The target was a restriction endonuclease from Pseudomonadota.

Target sequence: MTVFSIDKLMQETRRLAAEYRQNTGQILPIGAELAKYDAARLLKLIPLQKPIKSVDFIGTSGPLDNQLIQVKSRVIFDEAKSGHRIGQLNLGGGWHFCALVLYEANYQPFAIYLGAQSVIAEAMLQKTNATHNARGLMSLAQYKRVSELIWTIENGLEWDALWSNAS

Starting nanobody, numbered sequentially along the chain: QVQLVESGGGLVQPGRSLRLSCAASGYDEGSSRMAWYRQAPGKQRELVASIGRFLPPNYADSVKGRFTISRDNGKNTVYLQMNSLKPEDTAVYYCNVRRDRYWGQGTQVTVSS

Computed backbone of the complex, before any changes:
């Protein structure tokens, strides 16, 4: 029996999830674990020594140093479509930022958007969306408007070149 | 259609100040970091400063303490306050949104005695 490295396991997971969706029209529910793996690797996050509710990681470098991170994911199967939704955020949890990892249909990550809890919470209190606020839903477009793009596949971390020169 | 419009360049004496502005229109929800780059004649374009929505700004070592980048949260407008200007700051200054995508036309800054 061969034991795969975690990197190899995740590579196969992306392939199988993409094929499953293509062949069946259904989504394998692996996005949360894949996003945790990718966010930790790409943003240099580590697990907490003591669990905190709704917190997946703590940051170790740059502007995320000592910041508590919740990870969410969304797969974009048709980029031409609008109205994509993200799931309920755990408002009131112990996290400072939410890292939303976006995936292409092949489950390759292409962007990570960072949203601050206070800013997200304020956006969800807007009265013009009273019925949507009752359900706790936020569209991808709304999330992007209140978040910061911090990682792309093209550039990596969007601050890395200057952050290495900081202090 | 995305447009970046720089303003505020000019000719100044060493030790003086300039303030550059860049207004972005026609693009997304303002989630991207905004940046200033510069390019002197015969040199490669270099990153001067960048700023995001809430993560802190960064600066090249050569301008740290003299230049300040700032952002108007509501308008996708970024500013570069350039104090204590030196002849080596002479360059075309470019506004950028998303390192690999959107660039302005540039504004000339010339510092000469």
């Amino acid at each position: 029996m061969t034991v795969f490295s975690i990197d190899k396991l995740m590579q196969e997971t992306r392939r199988l999830a993409a094929e499953y969706r293509q062949n069946t029209g259904q989504i394998l529910p692996i996005g949360a674990e894949l996003a945790k793996y990718d966010a930790a690797r790409l943003l240099k996050l580590i697990p907490l020594q003591k669990p905190i509710k709704s917190v997946d990681f703590i940051g170790t470098s740059g502007p995320l140093d000592n910041q508590l991170i919740q990870v969410k994911s969304r797969v974009i199967f048709d980029e031409a479509k609008s109205g994509h939704r993200i799931g309920q955020l755990n408002l009131g949890g112990g996290w400072h930022f939410c890292a939303l990892v976006l995936y292409e249909a092949n489950y390759q990550p292409f962007a990570i958007y960072l949203g601050a809890q206070s800013v997200i919470a304020e956006a969800m209190l807007q009265k013009t969306n009273a019925t949507h606020n009752a359900r706790g839903l936020m569209s991808l477009a709304q999330y992007k408007r209140v978040s910061e793009l911090i990682w792309t596949i093209e550039n990596g971390l969007e601050w890395d070149a200057l952050w290495s020169n900081a202090s | 259609q995305v447009q970046l419009v720089e303003s505020g360049g000019g000719l100044v004496q060493p030790g003086r100040s300039l303030r550059l502005s860049c207004a972005a229109s026609g693009y997304d929800e303002g989630s991207s970091r905004m940046a200033w780059y510069r390019q002197a004649p015969g040199k490669q374009r270099e990153l001067v400063a960048s700023i995001g929505r809430f993560l802190p700004p960064n600066y090249a070592d050569s301008v740290k303490g003299r230049f300040t980048i700032s952002r108007d949260n509501g308008k996708n407008t970024v500013y570069l306050q350039m104090n204590s200007l030196k002849p080596e700051d002479t360059a075309v200054y470019y506004c950028n949104v998303r390192r690999d995508r959107y660039w302005g036309q540039g504004t000339q800054v010339t510092v000469s005695s």

Every structure and binding outcome here was predicted by computation, and none was measured.

The first candidate carried G52R in the nanobody's CDR2 loop, where Gly52 only grazed the target's Glu148. According to the structural model, the substitution decreased binding, so the starting design remained the running best. Arg52 lay against Glu148 and hydrogen-bonded to the target's Glu158 backbone, but the binder moved, losing its Arg33 salt bridge to Glu148 and its Ser31 backbone bond to Leu149. The long side chain probably disrupted more than it added.

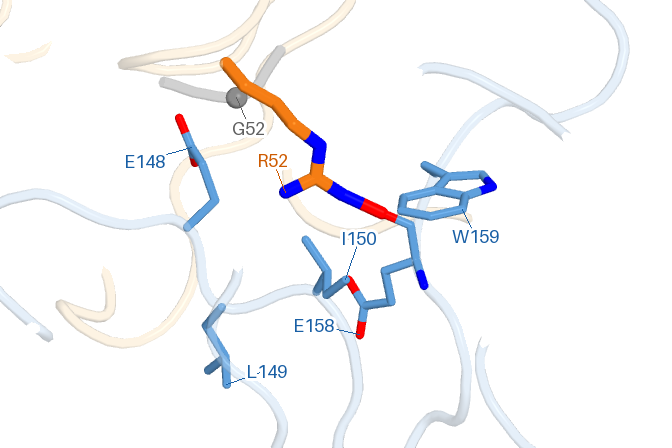
G52R near the target's Glu148, Glu158 and Trp159, with the old residue in gray, the new one in orange and target residues in blue. Dashes in these pictures mark polar contacts in a single prediction; the description keeps to bonds found in a majority of the models.

Next came D100N in CDR3, where Asp100 brushed the target's Asn155. It left the nanobody a stronger predicted binder and joined the running best. Asn100 had no lasting contact of its own, though the binder's Glu29 gained a hydrogen bond to Tyr113 and its Arg33 a salt bridge to Asp160. Removing a negative charge may have eased repulsion from the target's acidic Glu154, Glu158 and Asp160.

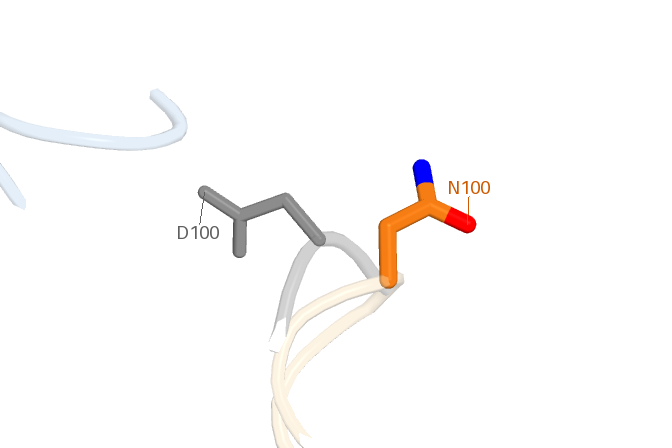
D100N, with the old binder laid onto the new pose and no target residue close enough to draw.

R98Q replaced a CDR3 arginine that now formed salt bridges with the target's Glu154 and Glu158, hydrogen-bonded to Thr152 and Asn155, and rested on Leu149. With it, the binder's modelled hold loosened. Gln98 only skimmed the surface, and the binder settled differently. At this stage, the placement of the nanobody seemed to depend on those charge pairs.

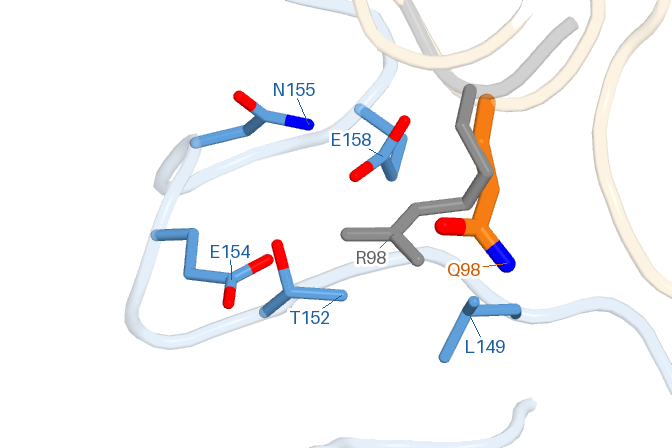
R98Q among the target's Leu149, Thr152, Glu154, Asn155 and Glu158.

The next candidate paired R98Q with L55F in CDR2. The binder's Leu55 sat against the target's Pro63, Leu114, Trp159 and Trp163, with a backbone hydrogen bond to Glu148. When both were introduced into the running best, predicted binding declined. Phe55 reached the target's Phe97 but gave up the backbone bond, while Gln98 kept only Leu149. Since R98Q had been costly alone, this said little about Phe55.

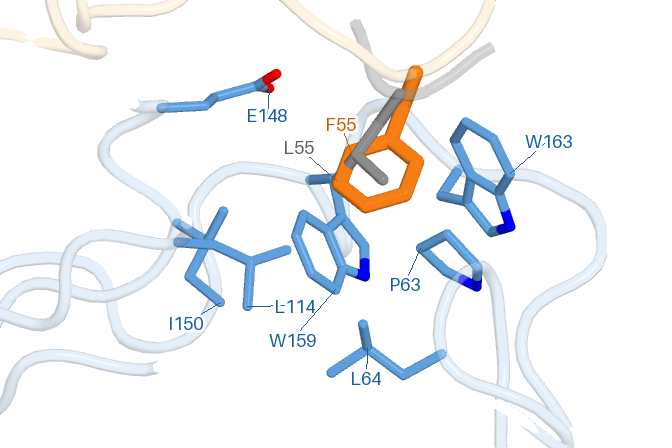
L55F beside the target's Pro63, Leu114, Glu148, Trp159 and Trp163.

S32L in CDR1 came with S50R in CDR2. The binder's Ser32 lightly touched the target's Leu149, and Ser50 hydrogen-bonded to Asp160. Relative to the running best, predicted affinity was sharply lowered. The complex could not be modelled reliably, leaving no contacts to interpret. Either larger side chain may have lacked room.

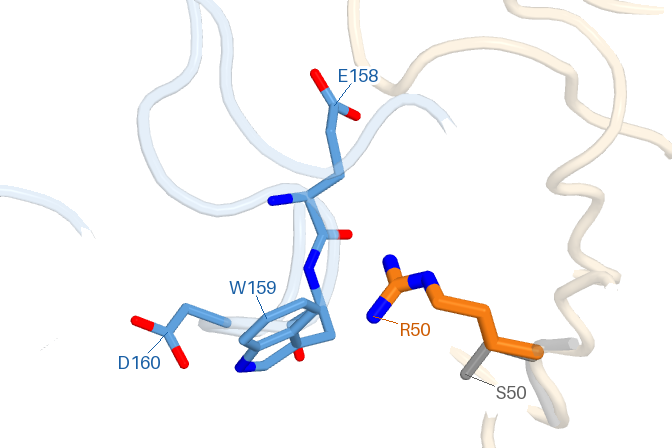
S50R near the target's Glu158, Trp159 and Asp160.

R98M put an uncharged methionine in place of the arginine paired with the target's Glu154 and Glu158. Given this substitution, the variant was expected to fall far short of the running best. Met98 found no stable contact and the binder shifted, losing its Arg33 salt bridge to Asp160. Side-chain length alone apparently could not replace arginine's polar interactions.

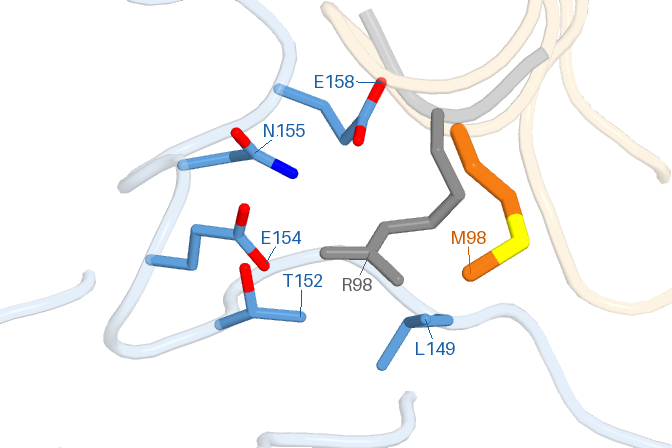
R98M beside the target's Leu149, Thr152, Glu154, Asn155 and Glu158.

Y59F removed the hydroxyl from a CDR2 tyrosine that just reached the target's Leu162. In the structural model, binding was essentially unaffected, and the substitution was not kept. Phe59 made no persistent contact, suggesting that the hydroxyl had contributed little.

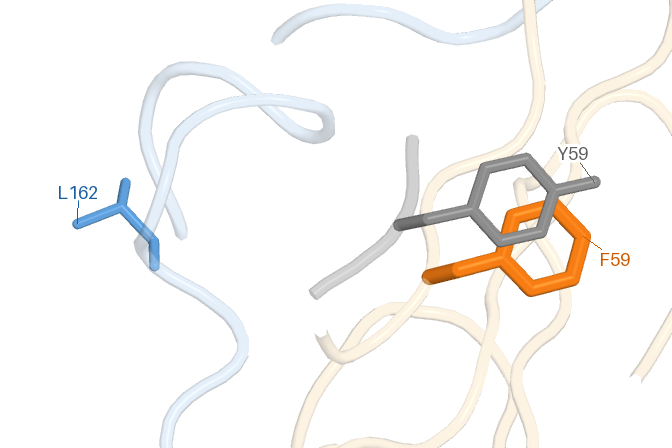
Y59F near the target's Leu162.

G52F and L55F then placed two aromatic rings in CDR2. Gly52 had hardly met the target's Glu148, while Leu55 occupied the hydrophobic patch around Pro63, Leu114 and Trp163. The pair left the nanobody a stronger predicted binder, and both were carried forward alongside D100N. Phe52 lay against the target's Glu148, Glu158 and Trp159, and Phe55 extended to Leu64 and Phe97. The binder's Arg33 lost its salt bridge to Glu148, but framework Arg71 gained one. The rings probably filled the interface more completely, though neither could be credited separately.

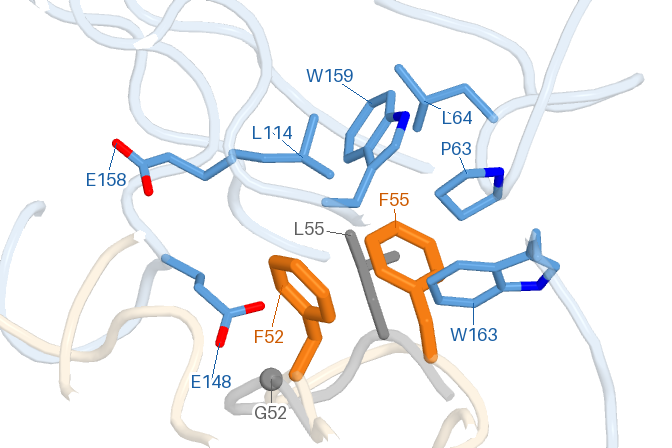
G52F and L55F among the target's Pro63, Leu64, Leu114, Glu148, Glu158, Trp159 and Trp163.

R98Q was tried on this new running best, where Arg98 still paired with the target's Glu154 and Glu158. With it, the predicted hold was about the same, and the arginine stayed. Gln98 again lost the salt bridges and touched only Leu149. Perhaps the aromatic CDR2 now anchored the binder well enough to absorb a loss that had mattered earlier.

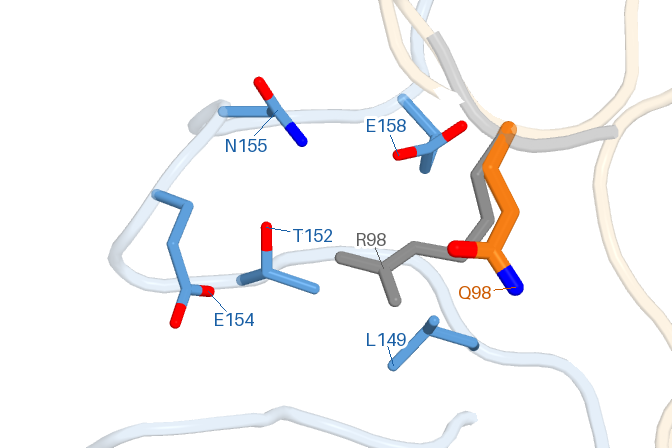
R98Q near the target's Leu149, Thr152, Glu154 and Glu158.

Another candidate combined R98Q with S31N in CDR1. The binder's Ser31 rested against the target's Glu148 and shared a backbone-to-backbone hydrogen bond with Leu149. When these were introduced, computed binding held steady, and neither was kept. Asn31 preserved those contacts and added hydrogen bonds to the backbone of the target's Arg145 and Ser147. Because R98Q alone had been neutral here, the added bonds seemed to bring little, perhaps merely replacing bonds to water.

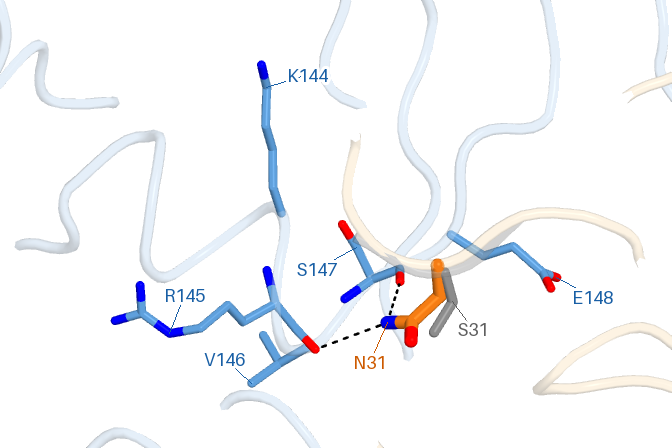
S31N beside the target's stretch from Lys144 to Glu148.

F52H and R98N changed both the ring lying against the target's Glu148, Glu158 and Trp159 and the arginine bridging to Glu154 and Glu158. Predicted affinity dropped far below that of the running best. His52 hydrogen-bonded to Glu148 but lost Trp159, and Asn98 scarcely reached Leu149. The binder moved, breaking its Ser31 backbone bond to Leu149. Weakening CDR2 packing and CDR3 charge pairing together may have been too much.

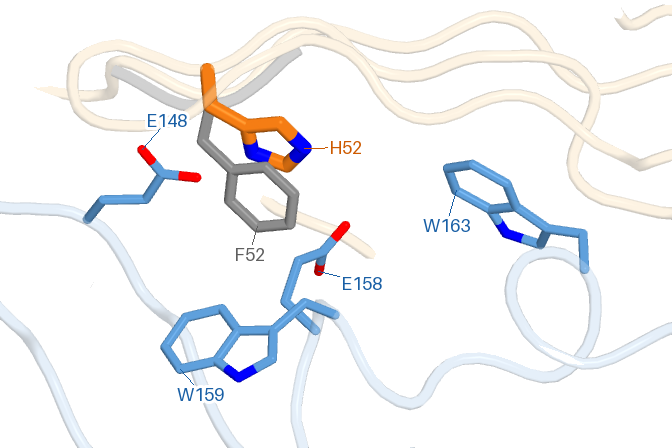
F52H near the target's Glu148, Glu158, Trp159 and Trp163.

R98N, replacing the same salt-bridging arginine, next came with Y59G, at a tyrosine that had no regular target contact. Given both, the variant was expected to bind less well than the running best. Asn98 made only glancing contacts, and Gly59 stayed clear of the target. Lost salt bridges were an incomplete explanation, since glutamine had been tolerated at position 98. The shorter asparagine or a more flexible CDR2 could have been responsible.

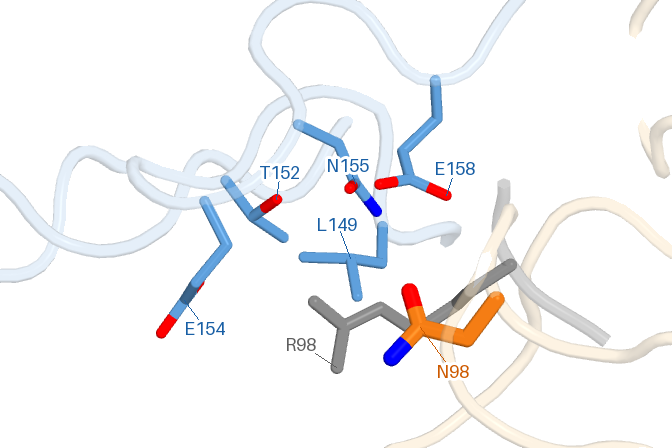
R98N among the target's Leu149, Thr152, Glu154, Asn155 and Glu158.

F52G, which removed the ring beside the target's Trp159, was joined by R99T in CDR3. The binder's Arg99 formed hydrogen bonds with Asn155, Leu157 and Glu158, all involving backbone atoms. According to the model, the pair decreased binding. Thr99 kept its backbone bonds and hydrogen-bonded to Glu158, but lost Leu157. Gly52 left the ring's space empty, and the binder's Arg71 let go of Glu148. The result fitted a useful role for Phe52 without isolating it.

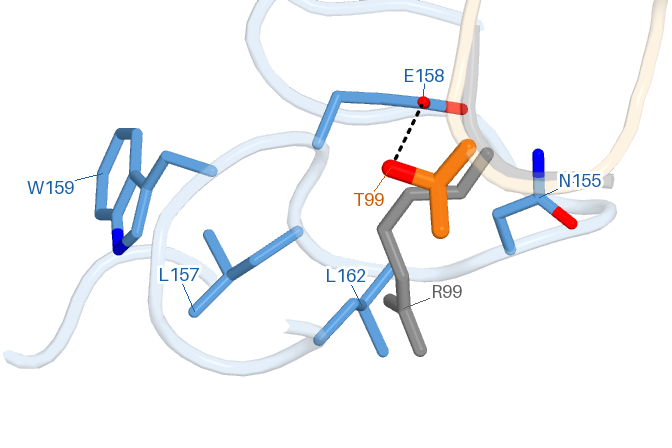
R99T near the target's Asn155, Leu157, Glu158, Trp159 and Leu162.

R53L and F54T altered the middle of CDR2. Arg53 hydrogen-bonded to the target's Arg145 backbone and touched Val146, while Phe54 nestled among Phe97, Gly115, Ala116, Val119, Ser147 and Glu148. These substitutions left the nanobody a much weaker predicted binder. Leu53 turned toward the target's Phe97 and Leu114 and lost the Arg145 bond, and Thr54 had no lasting contact. Leucine probably could not make up for both the missing ring and that hydrogen bond.

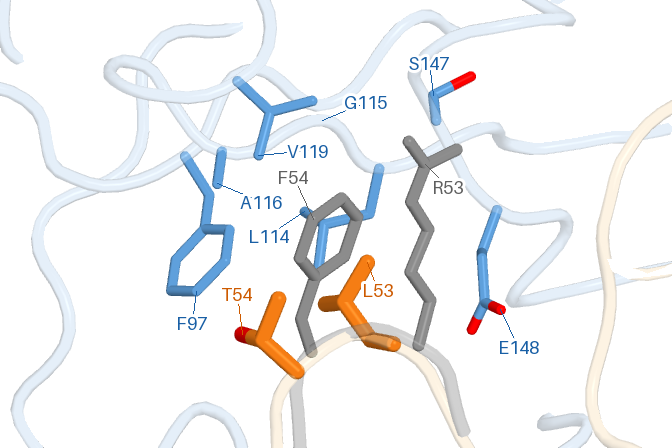
R53L and F54T beside the target's Phe97, Leu114, Ala116, Val119, Ser147 and Glu148.

R101S shortened a CDR3 arginine that had no consistent contact with the target. With it, the modelled hold was essentially unchanged, and the running best stood. Ser101 gained a hydrogen bond to the target's Asn155 while the binder's Arg98 lost one to Thr152, plausibly an even trade.

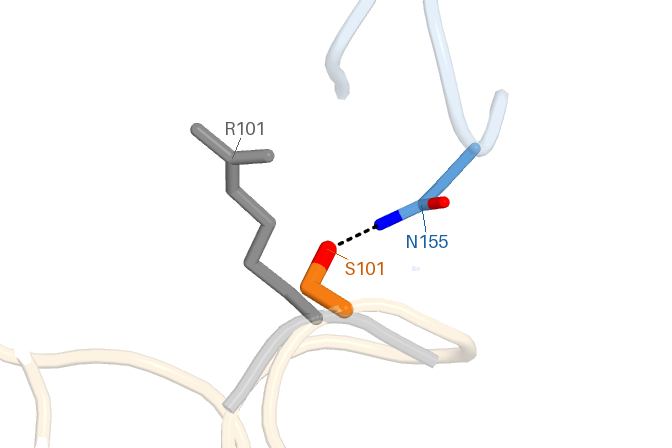
R101S next to the target's Asn155.

F54W and F55L enlarged one CDR2 side chain and shrank its neighbor. Both phenylalanines touched the target's Phe97, with Phe54 also against Gly115 and Ala116, and Phe55 against Leu64. When the pair was introduced, predicted binding declined. Trp54 lost Phe97, Gly115 and Ala116 and lay toward Val146, while Leu55 no longer reached Leu64. Tryptophan may have been too bulky and leucine too small, though their effects were not separated.

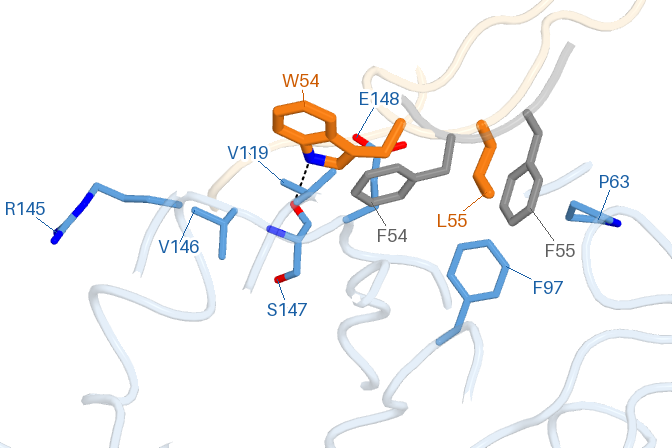
F54W and F55L near the target's Pro63, Phe97, Val119, Val146 and Ser147.

Y27F and G30N changed CDR1 residues that only brushed the target, at Leu149 and Lys144 respectively. Against the running best, computed affinity was lowered. Asn30 hydrogen-bonded to the target's Arg145 backbone, but Phe27 made no stable contact, and the binder lost its Glu29 bond to Tyr113 and its Arg33 salt bridge to Asp160. The loop's shape may have relied on the glycine or on the tyrosine hydroxyl.

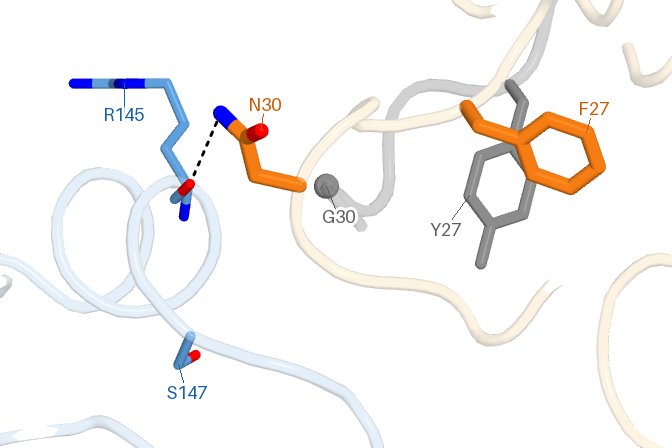
Y27F and G30N near the target's Arg145 and Ser147, with the old binder laid onto the new pose.

P56F and N58S replaced CDR2 residues that both had only fleeting contact with the target's Trp163. Given these, the variant was expected to fall far short of the running best. Phe56 still only grazed Trp163 and Ser58 settled against it, while the binder's Arg71 lost its salt bridge to Glu148. These modest changes did not explain so large a drop, though proline may have been holding the aromatic loop in shape.

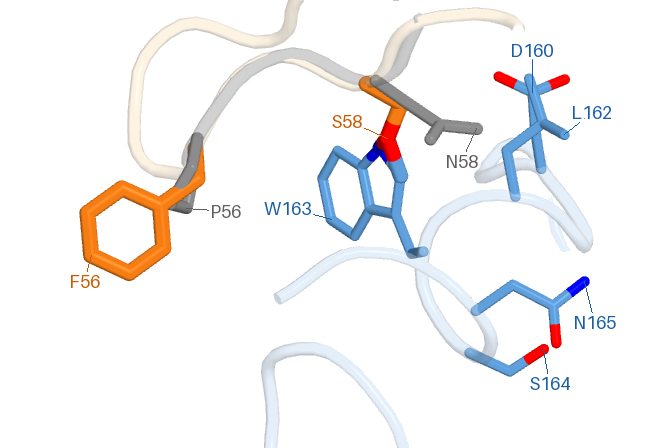
P56F and N58S near the target's Asp160, Leu162, Trp163 and Ser164.

The best design overall carried G52F, L55F and D100N. It had a confidently modelled interface and was predicted to bind far better than the starting nanobody.

Final sequence: QVQLVESGGGLVQPGRSLRLSCAASGYDEGSSRMAWYRQAPGKQRELVASIFRFFPPNYADSVKGRFTISRDNGKNTVYLQMNSLKPEDTAVYYCNVRRNRYWGQGTQVTVSS

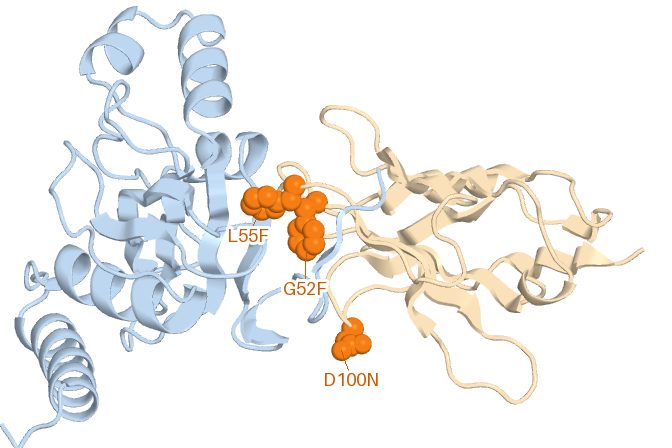
The final complex, with the target in pale blue, the binder in pale orange and side chains that differ from the start as orange spheres.

For this target, the predictions favored an aromatic CDR2. The binder's Phe52 lay against the target's Glu148 and Trp159, Phe54 against Phe97, Ala116 and Val119, and Phe55 against Pro63, Leu64, Leu114 and Trp163. Every candidate that replaced one of these rings was predicted to bind less well, although each carried a second substitution.

Around that core, the models favored positive charge facing the target's acidic residues, with the binder's Arg33 at Asp160, Arg71 at Glu148, and Arg98 at Glu154 and Glu158. Glutamine was tolerated at position 98 only once Phe52 and Phe55 were both present. Position 100 did better as neutral asparagine than as aspartate. The binder's Ser31, Arg53 and Arg99 completed the interface with hydrogen bonds to the target's backbone.

The predictions argued against arginine at binder position 52 and methionine at 98. Less certainly, because the substitutions came in pairs, they also argued against enlarging Ser32 and Ser50 or replacing Gly30 and Pro56. They gave little reward for extra hydrogen bonds at the rim, favoring instead close-fitting phenylalanines with the surrounding charge pairs and backbone bonds preserved.